# Substitutions in a minibinder against a fibrinogen C-terminal domain-containing protein

The target was a fibrinogen C-terminal domain-containing protein from the ananassae subgroup.

Target sequence: MDGSVDFDRNWTQYRDGFGNLRGEFFLGLEKVHLITQSRHHELLIRLGKVNGSTDFVQYDNFRIGSEKDSYPLESVGNPTGGAGDSLIEHHLNIKFSTIDRDNDVACRNCASYMGGGWWFNNCGYSNLNGRFYKDGKTEDENGIIWGSWHEYDWSVSLTFVEMMIRPKPF

Starting binder sequence: MEEDYFIIHGRNPKSNLSPKEFMIRYGSGYAKNIEDIKTIFLYLFLLFDKEETKEYIDYFKEKLEKLKDENKEEFEKFLKELQ

Backbone model:
């Protein structure tokens, strides 16, 4: 179940979802858009390093826009948690990019360089869709990264991610 | 706690909420208005297997037949767009 799914996917796959819901997966941008537009949602991101250390960050107002606008990260709200924030400064209000749809602000295709789809600026401080490395290290800066949590060491690749949402309040 | 969150993206993740667990948390006792009901239906229609959710969908459709006309029309439009 660890590293079994390839996240270097195209726009249509990120839009519609891919992977195995009982293992590694990405739900799909359209579903996330419809859900987060329907009402206020919180986002909880749990992360783990190869050594077994874990931490989290919670955002209190998560929303992404429509496909017409390229699924921008419209809001995350206020972060809390020991993993720190790696979305607000560089990824907030940024369009989603994939290898075949370059919406980033860089001269290069960030999705191609970083190995997965994400809200890439030039390119940014996070990518939870990067390449999985069993030993938790990469020489290509294309791993699973959450910069604020590993001191912006781009040779680190995380081995555990749960991006989770809940509606608030009921 | 984290058990009331639904996983939308995972690298080596735990098992996600079942429809039963979701309905225990969100479906009974707390869904008091049309916006809450819309959210429940969105989860049921988009995130879970239709066979696993049919009884919950039928239950809420029955409750919605009792809504005032303005809310009923709005919800039927929502359902049409969702299906």
């Amino acid at each position: 179940m660890d590293g079994s799914v390839d996240f270097d996917r195209n726009w249509t796959q990120y839009r519609d979802g891919f992977g195995n819901l009982r293992g590694e997966f990405f739900l799909g941008l359209e579903k996330v858009h419809l859900i987060t537009q329907s009402r206020h949602h919180e986002l909880l991101i749990r992360l783990g390093k190869v050594n077994g250390s874990t931490d989290f960050v919670q955002y209190d107002n998560f929303r992404i826009g429509s496909e017409k606008d390229s699924y921008p990260l419209e809001s995350v709200g206020n972060p809390t948690g020991g993993a720190g924030d790696s979305l607000i400064e560089h990824h907030l209000n940024i369009k989603f990019s994939t290898i075949d749809r370059d919406n980033d602000v860089a001269c290069r295709n960030c999705a191609s360089y970083m190995g997965g789809g994400w809200w890439f600026n030039n390119c940014g401080y996070s990518n939870l869709n990067g390449r999985f490395y069993k030993d938790g290290k990469t020489e290509d800066e294309n791993g699973i990264i959450w910069g604020s949590w590993h001191e912006y060491d781009w040779s680190v690749s995380l081995t555990f991610v749960e991006m989770m949402i809940r509606p608030k309040p009921f | 706690m984290e058990e009331d969150y639904f996983i939308i993206h995972g690298r080596n993740p735990k098992s996600n909420l079942s429809p039963k667990e979701f309905m225990i948390r969100y479906g009974s006792g707390y869904a008091k208005n049309i916006e809450d009901i819309k959210t429940i239906f969105l989860y049921l229609f988009l995130l879970f297997d239709k066979e696993e959710t049919k009884e919950y969908i039928d239950y809420f459709k029955e409750k919605l037949e009792k809504l005032k006309d303005e809310n009923k029309e709005e919800f039927e439009k929502f359902l049409k767009e969702l299906q």

Every structure and outcome below came from a computational prediction, not from a laboratory measurement.

## Trial 1: I7->L

The binder substitution I7->L scored above the starting design. In the binder's first strand, leucine still lay against target F25 and E162, while in the following loop binder S15 gained hydrogen bonds to E162. Moving the side-chain branch away from the backbone may have helped this segment settle. The variant became the parent sequence.

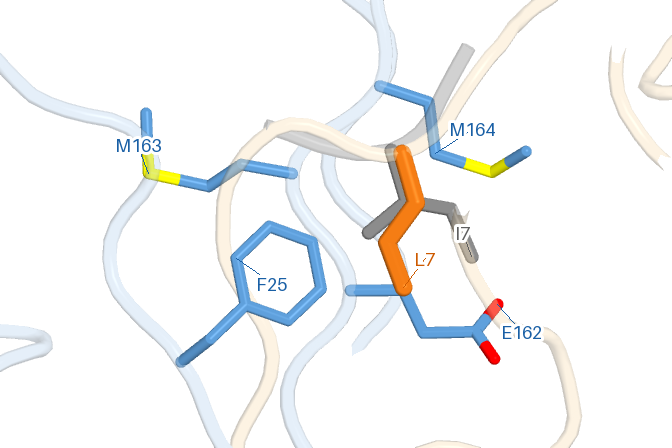
Binder I7->L beside target F25, E162, M163 and M164, with the old side chain gray, the new one orange and target residues blue. Here and below, any dashes link polar atoms that lie close in one sampled model; the description keeps to bonds found in a majority of the models.

## Trial 2: L7->A, L42->F and Y43->R

Together, L7->A, L42->F and Y43->R gave a far poorer predicted binder and were discarded. The variant could not be placed reliably on the target, so its contacts were unknown. Alanine shortened a hydrophobic strand residue, and arginine replaced a helix tyrosine that had touched target I35 and hydrogen-bonded to H41, but no single substitution could be blamed.

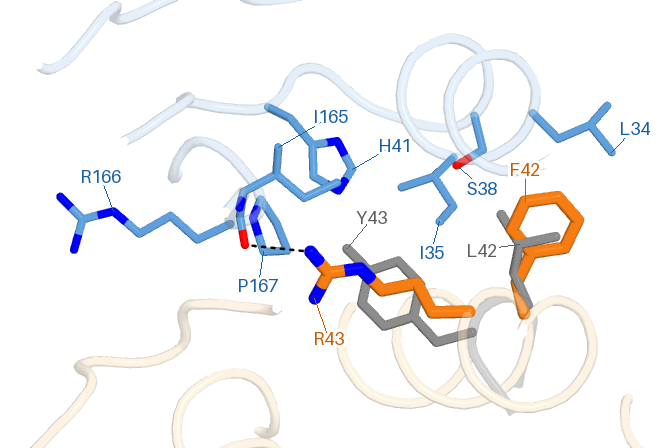
Y43->R and L42->F, with target residues including L34, I35, S38 and H41.

## Trial 3: K14->E

K14->E was predicted to diminish binding. The loop glutamate kept lysine's contacts with target F160 and E162 and added a salt bridge to R46, while binder H9 shifted its contacts around target L128. These changes did not clearly explain the decline, and the parent sequence stood.

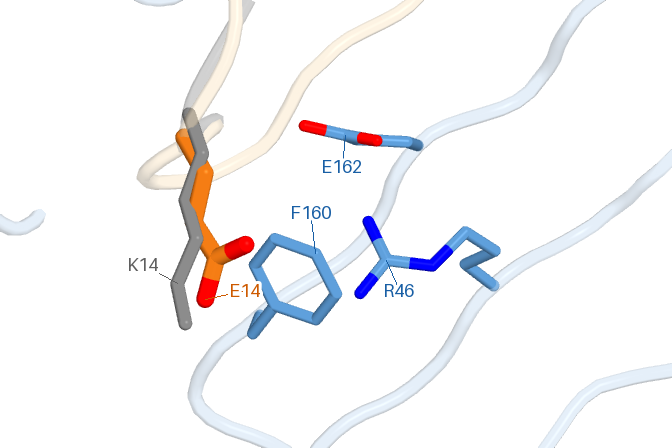
K14->E, with target R46, F160 and E162.

## Trial 4: S18->T

S18->T scored far below the parent sequence and was dropped. Both loop residues only grazed target R22, although binder S15 lost its side-chain hydrogen bond to target E162. Branched threonine may have strained the loop, but the contacts hardly accounted for so large an effect.

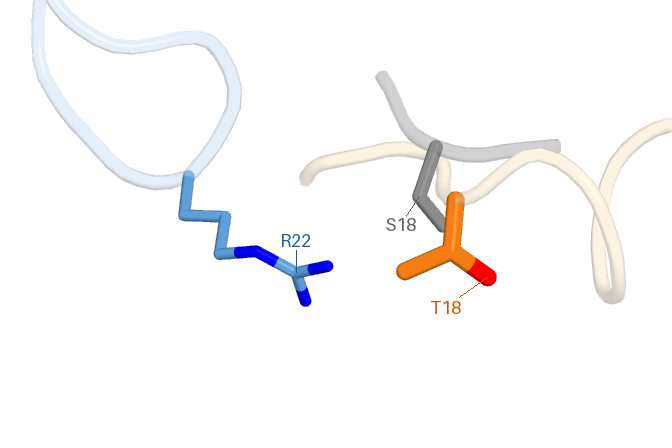
S18->T, with target R22.

## Trial 5: L17->V, S18->N and L46->R

Combining L17->V, S18->N and L46->R left predicted binding about unchanged, and none was retained. Loop position 17 lost its backbone hydrogen bond to target L21 and its packing against L21 and F25, while binder N18 stayed peripheral. The helix arginine kept target L34 but lost I35. New contacts, including binder L42 against target I35, may have compensated.

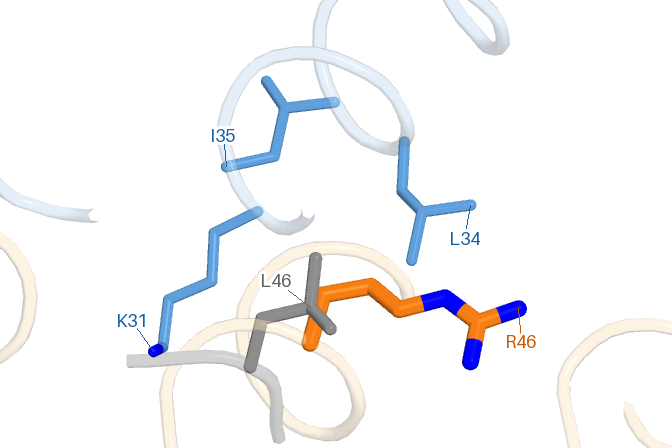
L46->R, with target K31, L34 and I35.

## Trial 6: E35->K

The charge reversal E35->K was predicted to destabilize the complex. In the binder's second helix, the backbone of E35 had hydrogen-bonded to target R39, whereas lysine made no lasting contact. A positive charge was plausibly unwelcome near that arginine, and glutamate stayed.

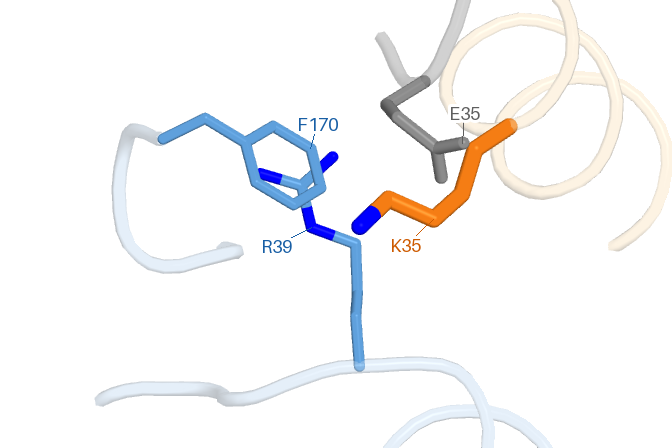
E35->K, with target R39 and F170.

## Trial 7: D4->E, H9->L and K14->S

With D4->E, H9->L and K14->S, the design scored below the parent sequence and was set aside. Binder E4 preserved the salt bridge to target R166, and binder S14 hydrogen-bonded to target R46 and E162. Histidine 9 had sat among target F7, F26, L128 and M163 and hydrogen-bonded to N129. Leucine instead met target L27, V32, M163 and I165, the usual partners of binder I8, suggesting that the strand had slipped in register.

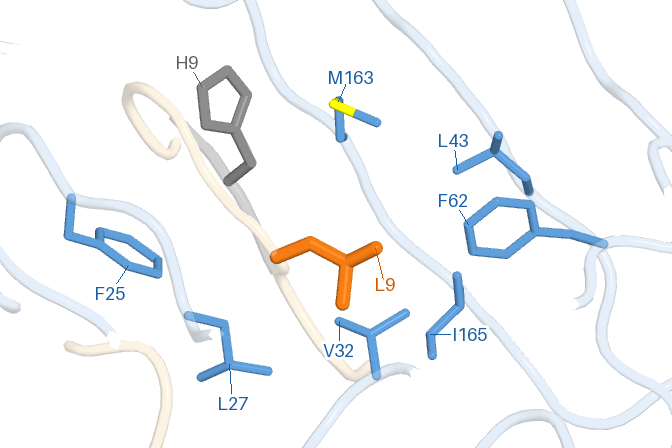
H9->L, with target residues including L27, V32, M163 and I165.

## Trial 8: E2->S, D4->G and K14->E

E2->S, D4->G and K14->E were together predicted to boost binding. The binder's N-terminal loop gave up its salt bridges from E2 to target R46 and from D4 to target R166. Binder E14 now paired with R46, despite the nearby negative charge of target E162. The backbone of binder E3 bonded to R166, and binder Y30 gained contacts with target R39 and P167.

Since K14->E alone had scored below its parent sequence, context evidently mattered. Removing E2 may have freed target R46 for E14, or glycine may have let the terminus rearrange. All three substitutions entered the parent sequence.

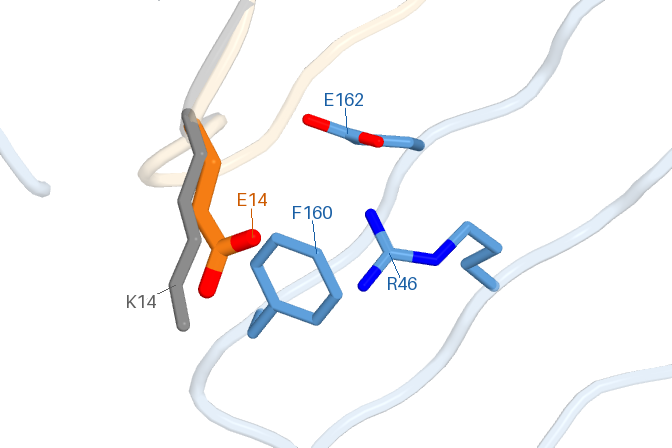
K14->E, with target R46, F160 and E162.

## Trial 9: I8->M, E14->R and D36->K

A much poorer predicted binder resulted from I8->M, E14->R and D36->K, which were not kept. Methionine retained the strand's contacts and also reached target F62. The charge reversals, however, removed the salt bridges from position 14 to target R46 and from helix position 36 to target R39. Placing positive residues near these arginines was a plausible, though not isolated, cause.

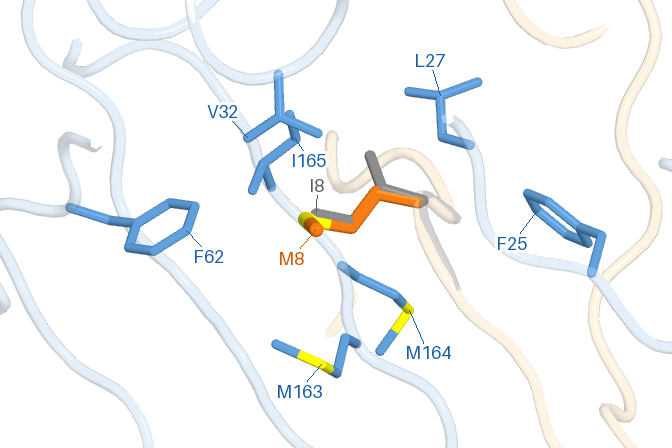
I8->M, with target residues including L27, V32, F62 and M163.

## Trial 10: H9->F, Y30->M and L42->F

H9->F, Y30->M and L42->F were predicted to destabilize the complex greatly, so the parent sequence remained. Binder F9 occupied histidine's site but could not hydrogen-bond to target N129. Loop M30 lost tyrosine's hydrogen bond to target R39 and its ring contacts with P167 and F170. Closer packing of binder F42 against target L34, I35 and S38 apparently did not offset these losses.

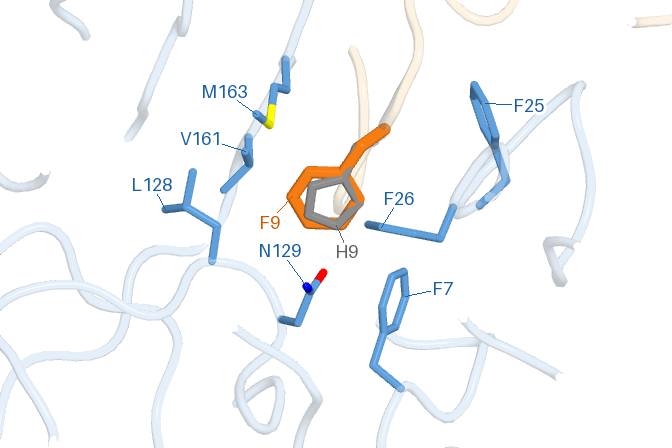
H9->F, with target residues including F7, F26, L128 and N129.

## Trial 11: Y43->W, L46->A and L47->F

The helix substitutions Y43->W, L46->A and L47->F scored far below the parent sequence and were rejected. Tryptophan kept target I35 and reached P167 but lost the hydrogen bond to H41. Alanine exchanged target L34 and I35 for L27 and K31, and phenylalanine added L21. The helix may have needed tyrosine's hydroxyl, the leucines' shape, or both.

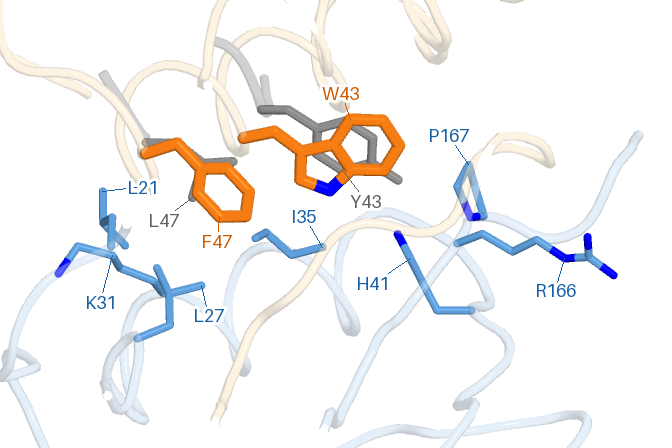
Y43->W and L47->F, with target residues including L21, L27, I35 and H41.

## Trial 12: Y5->V, I8->W and R11->V

Y5->V, I8->W and R11->V were predicted to diminish binding sharply and went no further. The binder shifted on the target. Of tyrosine's broad footprint, which included target E42, L44 and Q58, valine kept only R166. Bulky W8 reached target W119 but lost the backbone bond to L27. Position 11 lost its packing against target F7, I144 and V161 and its hydrogen bonds to the target backbone. Any of these could have loosened the strand.

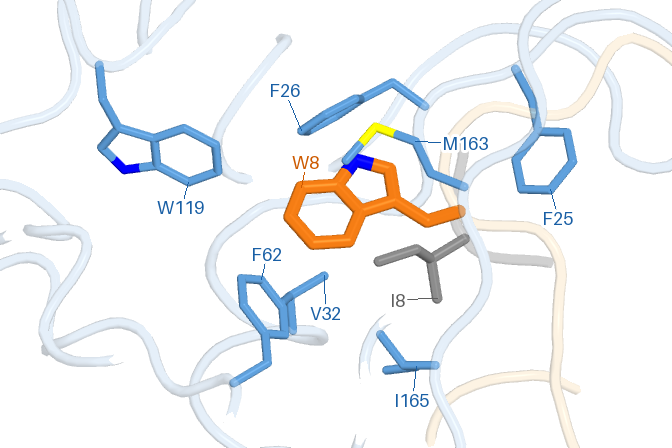
I8->W, with target residues including F26, V32, F62 and W119.

## Trial 13: H9->F

On its own, H9->F made a poorer predicted binder, and histidine was retained. Phenylalanine kept the backbone pairing with target M163 and added packing against N129 and V161, but lacked the hydrogen bond to N129. This largely hydrophobic site therefore appeared to prefer a ring with a polar atom. The decline was smaller than in trial 10, suggesting that Y30->M, L42->F or both had contributed there.

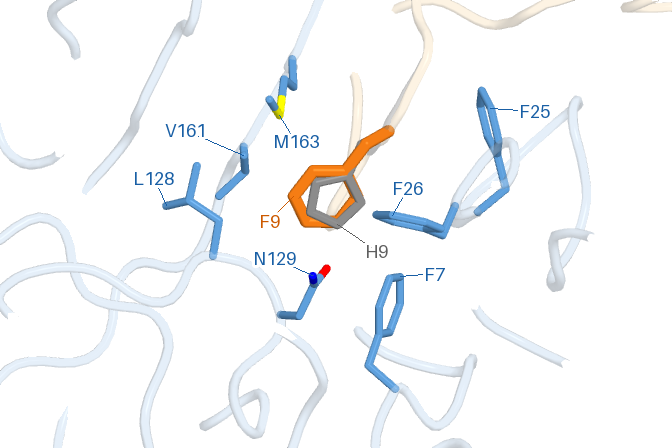
H9->F, with target residues including F26, N129, V161 and M163.

## Trial 14: S15->D

S15->D scored about level with the parent sequence and was not adopted. Aspartate kept the loop's backbone hydrogen bond to target E162 but lost the one from serine's hydroxyl. That bond was perhaps dispensable, or balanced by a new one between binder Y5 and target E42.

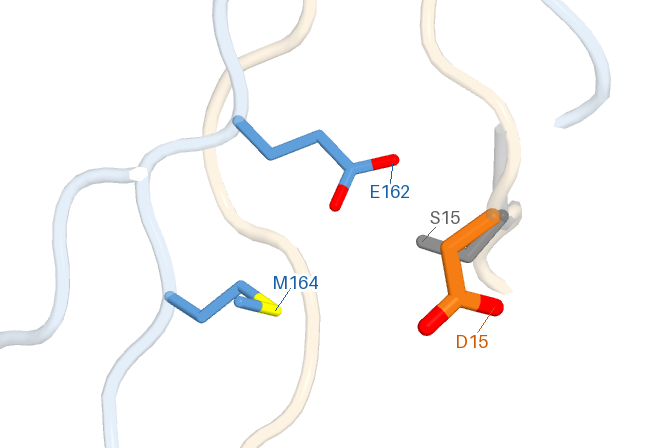
S15->D, with target E162 and M164.

## Trial 15: N12->E

N12->E was predicted to destabilize the complex severely and was discarded. Just beyond the strand, asparagine had touched target D2 and hydrogen-bonded to E24 through its backbone and to the T159 backbone through its side chain. Glutamate only rested against target F25. It lacked the amide donor, and its charge may have been repelled by target D2 and E24.

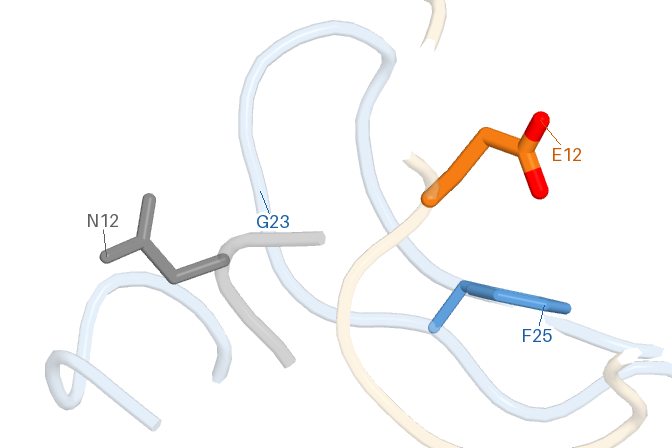
N12->E, with target G23 and F25 and the old binder superimposed on the new pose.

## The resulting design

The best design carried E2->S, D4->G, I7->L and K14->E. It scored far above the starting design, and its interface was predicted with confidence.

Final binder sequence: MSEGYFLIHGRNPESNLSPKEFMIRYGSGYAKNIEDIKTIFLYLFLLFDKEETKEYIDYFKEKLEKLKDENKEEFEKFLKELQ

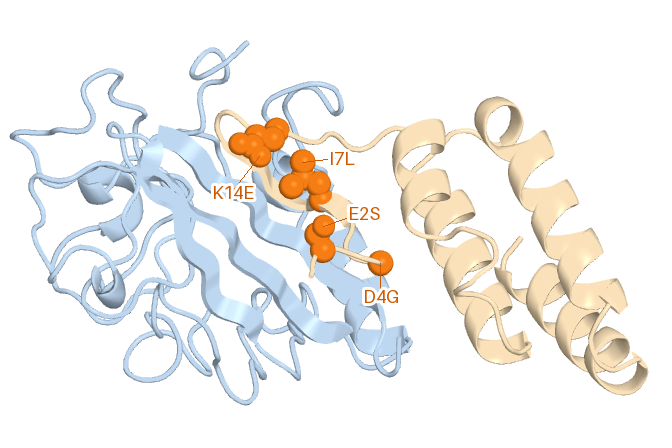
The whole final complex, with the target pale blue, the binder pale orange and side chains that differ from the start as orange spheres.

## What the predictions favored

The modelled interface centered on binder residues 6 to 11, a strand whose backbone bonded to target F25, L27, V161, M163 and I165. Single substitutions favored leucine over isoleucine at binder position 7, a hydrogen-bonding ring at 9, a neutral amide at 12, serine over threonine at 18 and glutamate over lysine at 35. Position 15 accepted serine or aspartate.

Combined substitutions gave less certain support for tyrosines at binder positions 5, 30 and 43, which both packed and hydrogen-bonded. The same held for aliphatic residues at 8, 46 and 47, arginine at 11 and an acid at 36. Glutamate at 14 was favored only alongside E2->S and D4->G.

The predictions disfavored added positive charge near target R39, an acid at binder position 12, and larger rings that gained packing at the expense of hydrogen bonds to target N129 or H41.